Reshaping a minibinder for a polyisoprenoid-binding protein

A tryptophan, next to an aspartate in a target helix, is the most distinctive residue of this site on a polyisoprenoid-binding protein from Burkholderiales. The binder is a helical miniprotein of 63 residues. Structures and binding changes alike are computed, by a model that rates predicted interfaces, and nothing here is measured.

Target sequence: MTFTTTFRTLSFASLALLGTAAMAQQGVLPAQSSIEFTAKQLGVPLKGHFKQFEAQLQFDVAKPETSKIVFTVDTGSATMGSKETDSNLLSADWFNVGQFPKATFDSTAVKALGDGKYQIDGTLTIKGQSQPVSVPVTLTQSGDITTATGSLPLQRLSFKIGDGDWADTSMVANEVNVQFKLALTGIGKL

Starting binder: EELSEEEEKMIKKMLKFLRKLLKKHGNDNADEYYDKLVAFIPPGYTELFKKVLKEKYEKIKKQ

This is the structural model for those sequences.
């Protein structure tokens, strides 16, 4: 009882290193980014901005609906350019930063609209108040940087910002426009 | 040296708001609210505006 059939298929299994290409994480470059807000007092626009914010981004250009965005703003970093105004913004009637140090946007849906435009729906939480928002965002790219721009009108009293005696909209209007320009890294080509 | 029409209109609105605060809270906390409201005055209002606003605020506190 002897048979010898050596049939050797030499398969060069290229070791496809399924590298955990872990993950150039996507992120925001704060120094090249801005988050501004405009509120009206007696019809006069007053501008402010936040100095500190961060993002946790899982943005999939090929499957935008699978994306997840968490954007966090340090409410204590708000400024309108003077110490007196800034102290008011941080106080209990306004941002109440001692109790609510962060505002968050947590995405629930991302839809591509074409031409670098997206609709990003999510929950915006400020001062412990959560509201659904729909944010139109335009993405443009130059080199390794993706710039996200957009604006979002908000009703400050829906977030209890300027509550109590300051709820008088004849002093400060209810509508606040948020305008952003965010420099992002790690976003795939659009 | 006179207040502009815009400044006169704003003083009127701010005094109406401050009267409501005085009625609700009394004088004990009103100065804190006054200071916070002054901090939100837009650029372009004059030192005369601030002076007149303060003088009128002090008058309504004595009512």
């Amino acid at each position: 009882m002897t048979f010898t059939t050596t049939f050797r298929t030499l398969s060069f299994a290229s070791l496809a290193l399924l590298g955990t290409a872990a993950m150039a994480q996507q992120g925001v470059l704060p120094a090249q980014s801005s988050i501004e807000f405009t509120a009206k007092q007696l019809g006069v626009p007053l501008k402010g901005h936040f100095k500190q914010f961060e993002a946790q981004l899982q943005f999939d250009v090929a499957k935008p609906e699978t994306s997840k965005i968490v954007f966090t703003v340090d409410t204590g970093s708000a400024t309108m350019g003077s110490k007196e105004t800034d102290s008011n913004l941080l106080s209990a009637d306004w941002f109440n930063v001692g109790q609510f140090p962060k505002a968050t946007f947590d995405s629930t849906a991302v839809k591509a609209l074409g031409d670098g435009k997206y609709q990003i729906d999510g929950t915006l939480t400020i001062k412990g108040q959560s509201q659904p928002v729909s944010v139109p965002v335009t993405l443009t790219q130059s080199g390794d940087i993706t710039t996200a721009t957009g604006s979002l009108p908000l009703q400050r009293l829906s977030f209890k910002i300027g509550d109590g005696d300051w709820a008088d909209t004849s002093m400060v209007a209810n509508e606040v426009n948020v305008q952003f320009k965010l420099a992002l890294t790690g976003i795939g080509k659009l | 040296e006179e207040l502009s029409e815009e400044e006169e209109k704003m003083i009127k609105k701010m005094l109406k708001f401050l009267r409501k605060l005085l009625k609700k809270h009394g004088n004990d906390n009103a100065d804190e609210y006054y200071d916070k409201l002054v901090a939100f005055i837009p650029p372009g209002y004059t030192e005369l505006f601030k002076k007149v606003l303060k003088e009128k605020y002090e008058k309504i506190k004595k009512q």

That tryptophan is the target's W166. The binder's first helix lies along target L42, D165, W166, D168 and M171, its second meets E84, T85, N88, W94 and W166, and the following loop touches V44 and L46. Each variant is built on and compared with the best design so far, called the parent. Substitutions are always in the binder.

1. Q: What comes of E to F at position 6 and F to Y at position 40? A: E6, in helix 1, has no lasting target contact, while F40, in helix 2, rests against target T85, N88 and W94. The variant is a better predicted binder and becomes the parent. F6 covers target G43 and V44, and Y40 hydrogen bonds to W94 and makes a backbone hydrogen bond with Q41. Either the new hydrophobic contact or the polar bonds could be responsible.

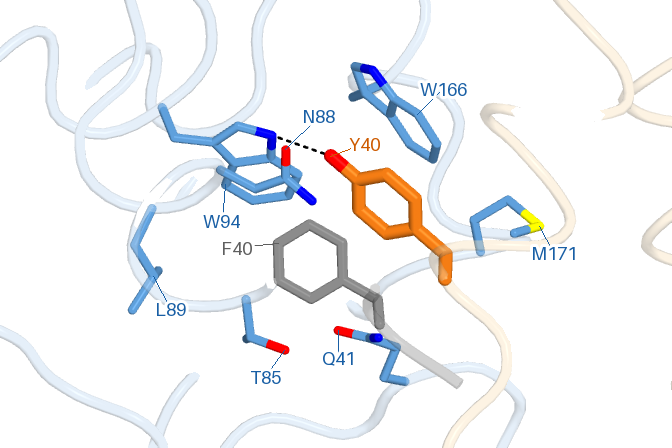
F to Y at position 40 near target Q41, N88, W94 and W166, with the old side chain gray, the new one orange and target residues blue. Only one of the repeated predictions is pictured each time, with dashes for its possible hydrogen bonds; the text goes by what most predictions agree on, which may be fewer bonds.

2. Q: How about K to D at position 13, A to S at 39 and K to Y at 50? A: K13 only grazes target S170, and the parent's A39 and K50 make no steady contact. Predicted affinity rises, and all three substitutions carry forward. D13 and Y50 have no regular target partner, but S39 hydrogen bonds to target N88, as binder K36 now does too. A small hydroxyl suits an asparagine's amide, making S39 the plausible contributor.

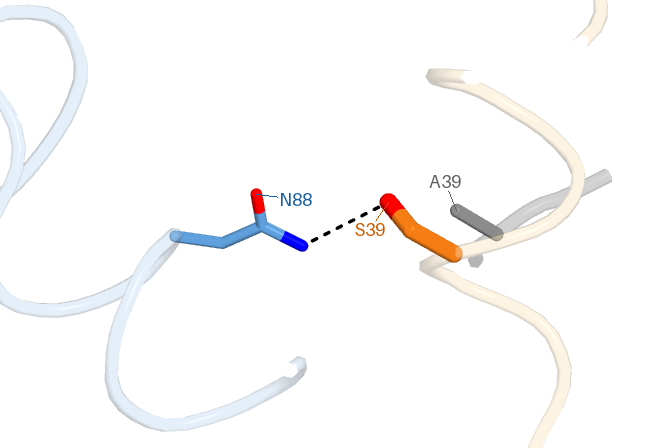
A to S at position 39, with target N88.

3. Q: What follows from M to F at position 14, L to H at 21 and I to W at 41? A: In helix 1, M14 touches target L42 and L21 touches D165, while I41, in the loop, brushes L42. The variant is far inferior by the score, so the parent stays. The model cannot place it reliably, leaving no contacts to interpret. Three new rings may crowd the interface.

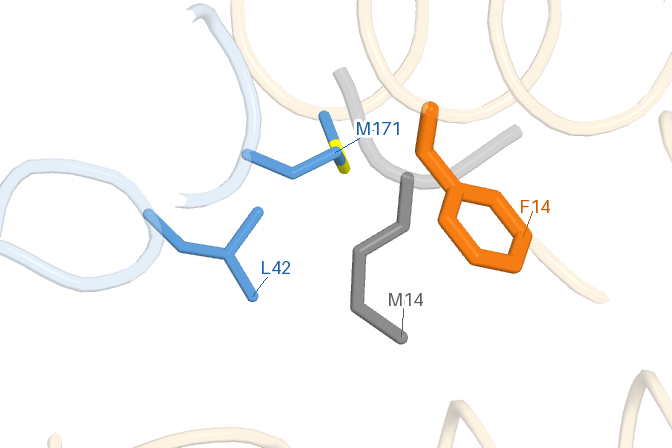
M to F at position 14, with target L42 and M171.

4. Q: What do F to L at position 17 and H to Y at 25 do? A: F17 lies against target D165, W166, D168 and M171, and H25 hydrogen bonds to D165. Predicted affinity falls sharply, and both substitutions are dropped. No trustworthy binding arrangement emerges. Leucine may fail to fill the space of a flat ring, or tyrosine may fit poorly beside D165.

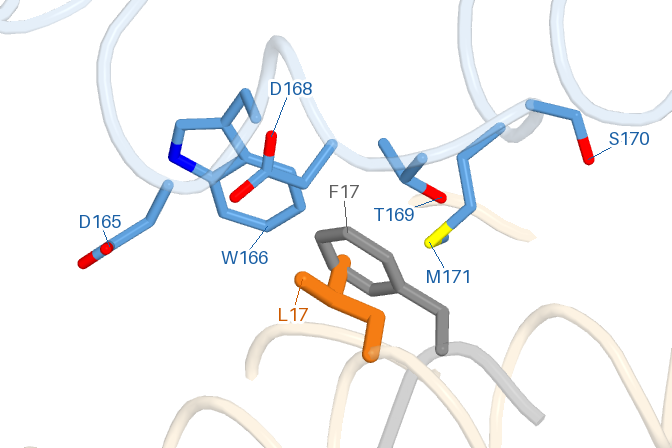
F to L at position 17, with target D165, W166, D168 and M171.

5. Q: And I to V at position 41 with T to R at 46? A: Both are loop residues, with I41 skimming target L42 and T46 making no steady contact. The modelled interaction is essentially unchanged, and the parent is retained. V41 skims L42 too, and R46 finds no partner, although binder L37 loses touch with target W166. These positions seem peripheral here.

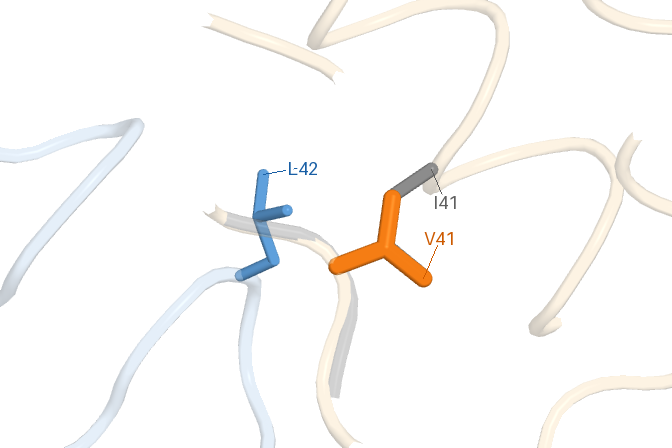
I to V at position 41, with target L42.

6. Q: What happens with F to M at positions 6 and 17, plus Y to F at 40? A: F6 covers target G43 and V44, F17 sits against W166 and its neighbours, and Y40 hydrogen bonds to W94. This is a much poorer predicted binder, and it is set aside. Its placement on the target is uncertain. As in variant 4, the ring at 17 is gone, which casts suspicion on that loss without isolating it.

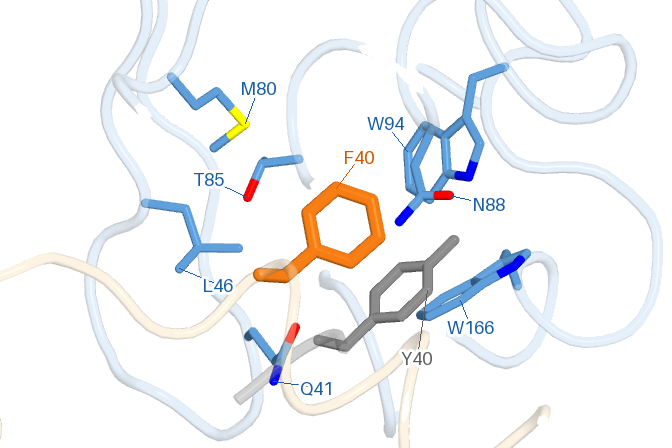
Y to F at position 40, with target Q41, N88, W94 and W166.

7. Q: How does the design respond to L to S at position 15 and L to Y at 21? A: L15 has no steady target contact, and L21 leans on target D165. The modelled interaction gets weaker, so the parent stands. S15 stays clear of the target and Y21 still meets D165, but binder H25 loses its close packing there and K36 loses its hydrogen bond to target N88. A bulky ring at 21 may disturb its neighbours.

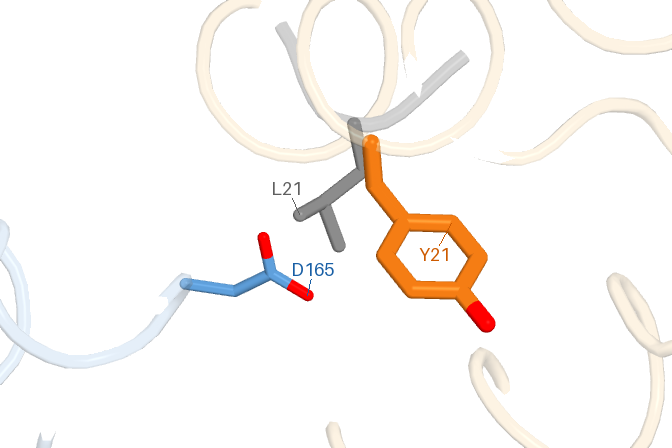
L to Y at position 21, with target D165.

8. Q: What about L to S at position 15, Y to F at 40 and E to D at 47? A: L15 and E47 lie off the interface, while Y40 nestles among target Q41, N88, W94, W166, M171 and V172. The variant is superior by the score and takes over as parent. F40 gives up the W94 hydrogen bond and contacts E84, N88 and W166, while binder L37, I41 and P42 close in on target L42. Better burial of that leucine may outweigh the lost bond. The result also points to Y21 as the likelier problem in variant 7.

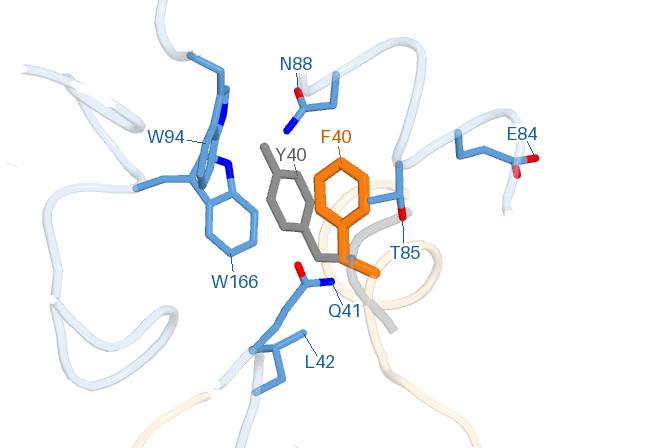
Y to F at position 40, with target Q41, E84, N88, W94 and W166.

9. Q: What is the effect of A to V at position 30 and F to Y at 40? A: A30, in helix 2, has no regular target partner, and F40 contacts target E84, N88 and W166. Predicted affinity falls, and neither substitution is kept. V30 stays off the interface. Y40 regains the W94 hydrogen bond, but binder L37 and I41 let go of target L42. Variant 1 may therefore have owed more to F6 than to Y40.

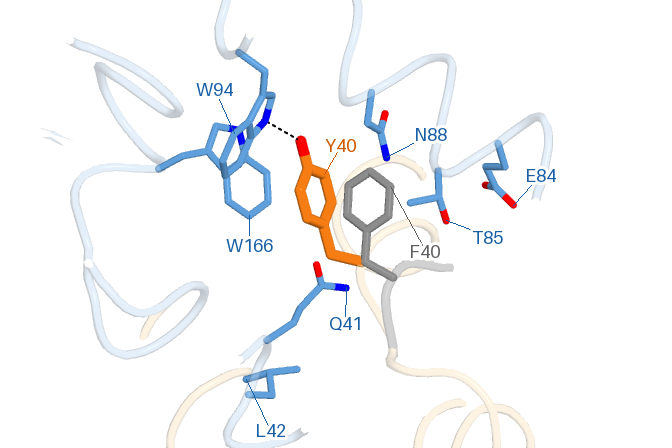
F to Y at position 40, with target Q41, N88, W94 and W166.

10. Q: Where do M to F at position 14, P to L at 42 and Y to H at 45 lead? A: M14 touches target L42 and M171. In the loop, P42 touches target L42, V44 and L46, and Y45 hydrogen bonds to the backbone of target L42. The modelled interaction gets much weaker, and the parent remains. The binder shifts position. F14 keeps its partners, but the new leucine reaches only L46 and H45 makes no steady contact. Proline's rigidity may have helped hold the loop in place.

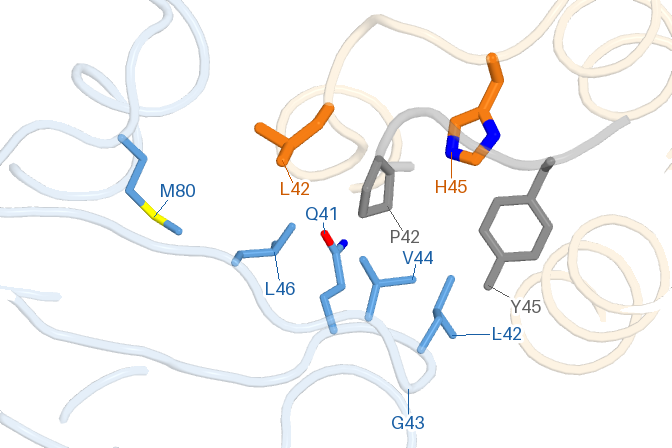
P to L at position 42 and Y to H at 45, with target L42, V44 and L46.

11. Q: What results from M to Y at position 14 and L to N at 21? A: M14 lies against target L42 and M171, and L21 against D165. The result is a better predicted binder, which becomes the parent. Y14 keeps both hydrophobic partners and adds a hydrogen bond to target Q41, a job suited to a ring tipped with a hydroxyl. N21 stays beside D165, which gains a hydrogen bond from binder Y33. A compact, polar residue may suit this charged spot.

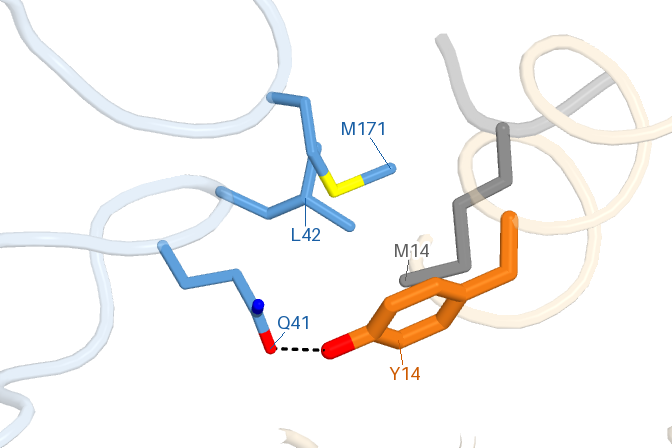
M to Y at position 14, with target Q41, L42 and M171.

12. Q: How do Y to M at position 14, N to Y at 21 and T to R at 46 fare? A: Y14 hydrogen bonds to target Q41 and touches L42 and M171, N21 meets D165, and T46 has no steady contact. The variant is inferior by the score and is discarded. M14 retains only L42, and R46 again finds no partner. Y21 touches D165, but binder Y33 loses its hold there. The missing hydrogen bonds to Q41 and D165 may explain the decline.

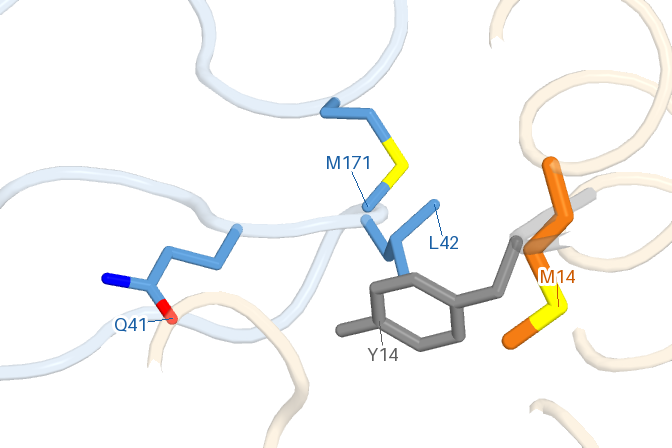
Y to M at position 14, with target Q41, L42 and M171.

13. Q: What if Y to M at position 14 comes with F to Y at 40? A: Y14 bridges target Q41, L42 and M171, and in this parent F40 sits among T85, N88, L89, W94 and W166. Predicted affinity drops steeply, so the parent holds. M14 loses Q41. Y40 makes a backbone hydrogen bond with Q41 but leaves T85, L89 and W94, and binder K20 loses its salt bridge to target D168. Both substituted positions appear to fit less well.

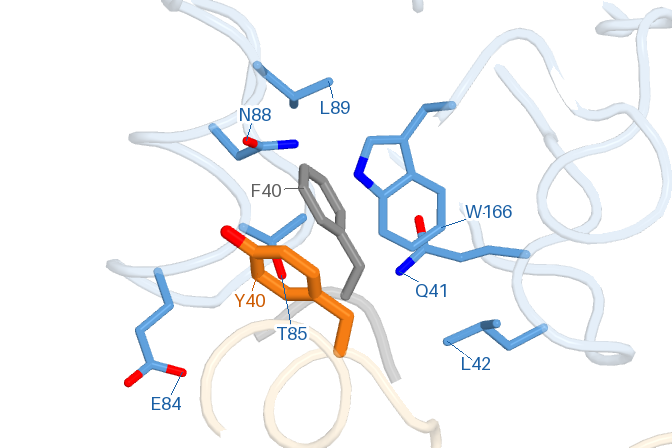
F to Y at position 40, with target Q41, T85, N88, L89 and W166.

14. Q: What comes of K to R at position 36 and P to F at 42? A: K36 rests on target N88, and P42 on V44 and L46. The variant is a poorer predicted binder and is not carried forward. R36 and F42 keep the same partners, so the contacts do not explain the result.

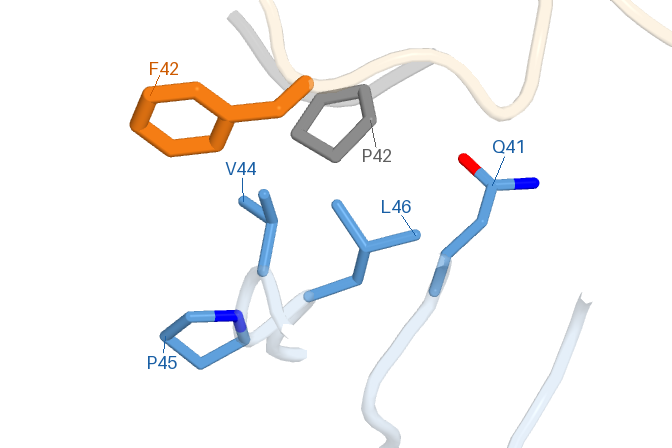
P to F at position 42, with target V44 and L46.

15. Q: How about Y to A at position 33, F to Y at 40 and Y to F at 57? A: Y33 hydrogen bonds to target D165, F40 occupies the patch around N88 and W94, and Y57, in helix 3, is off the interface. By the score this variant is far inferior, leaving the parent in place. A33 and F57 make no steady contact, and binder N21 also loses D165. Y40 hydrogen bonds to W94 but gives up T85 and L89. Stripping partners from D165 is probably part of the cost.

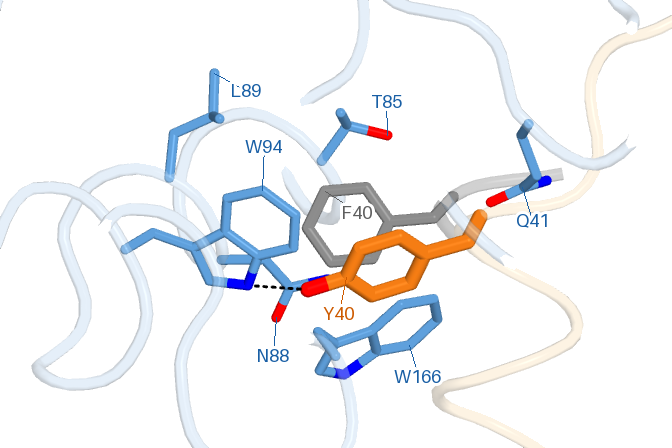
F to Y at position 40, with target T85, N88, L89, W94 and W166.

16. Q: What do Y to M at position 14 and N to Y at 21 do as a pair? A: Y14 engages target Q41, L42 and M171, and N21 adjoins D165. The modelled interaction becomes far weaker, and the parent is kept. M14 merely brushes L42, Y21 still meets D165, and binder F17 moves from target D165 and W166 toward L42, suggesting that helix 1 sits differently. Variant 12 differs only by R46, which has no steady contact, so its milder decline is unexplained.

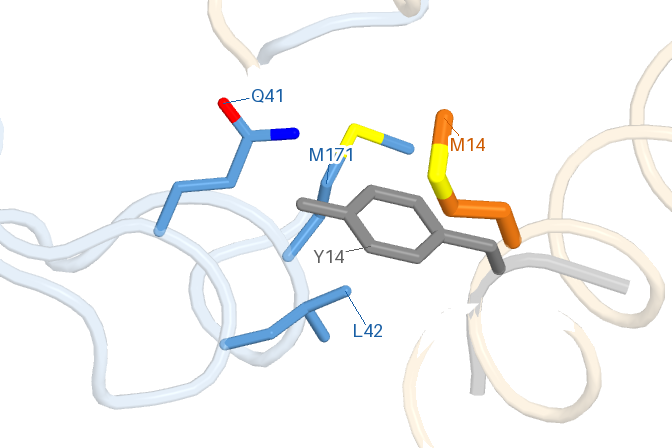
Y to M at position 14, with target Q41, L42 and M171.

The best design is variant 11, a far better predicted binder than the start, with a confidently modelled interface. It carries the substitutions F6, D13, Y14, S15, N21, S39, D47 and Y50, and has the original F40 back.

Final binder: EELSEFEEKMIKDYSKFLRKNLKKHGNDNADEYYDKLVSFIPPGYTDLFYKVLKEKYEKIKKQ

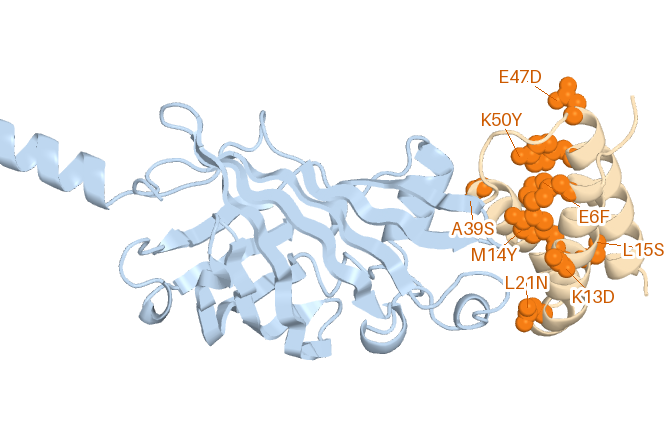
The whole final complex, with the target pale blue, the binder pale orange and side chains that differ from the start as orange spheres.

So what does this target want? The predictions favor an aromatic core: binder F17 against target W166 and M171, F40 among T85, N88, L89, W94 and W166, and Y14 covering L42 while hydrogen bonding to Q41. Binder F6, M10, L37 and P42 extend the hydrophobic contact over target L42, V44, L46 and W166. At the polar edges, they favor positive charges and hydrogen bond donors: binder K24, H25 and Y33 for target D165, with a compact N21 alongside, K20 for D168, and S39 for N88.

The predictions argue against replacing F17, Y14, Y33 or P42, and against a ring at position 21. Tyrosine at 40 appears in one early gain, but every later return to it accompanies lower predicted affinity despite its hydrogen bonding. Because substitutions always come in groups, these preferences are inferences from patterns across variants.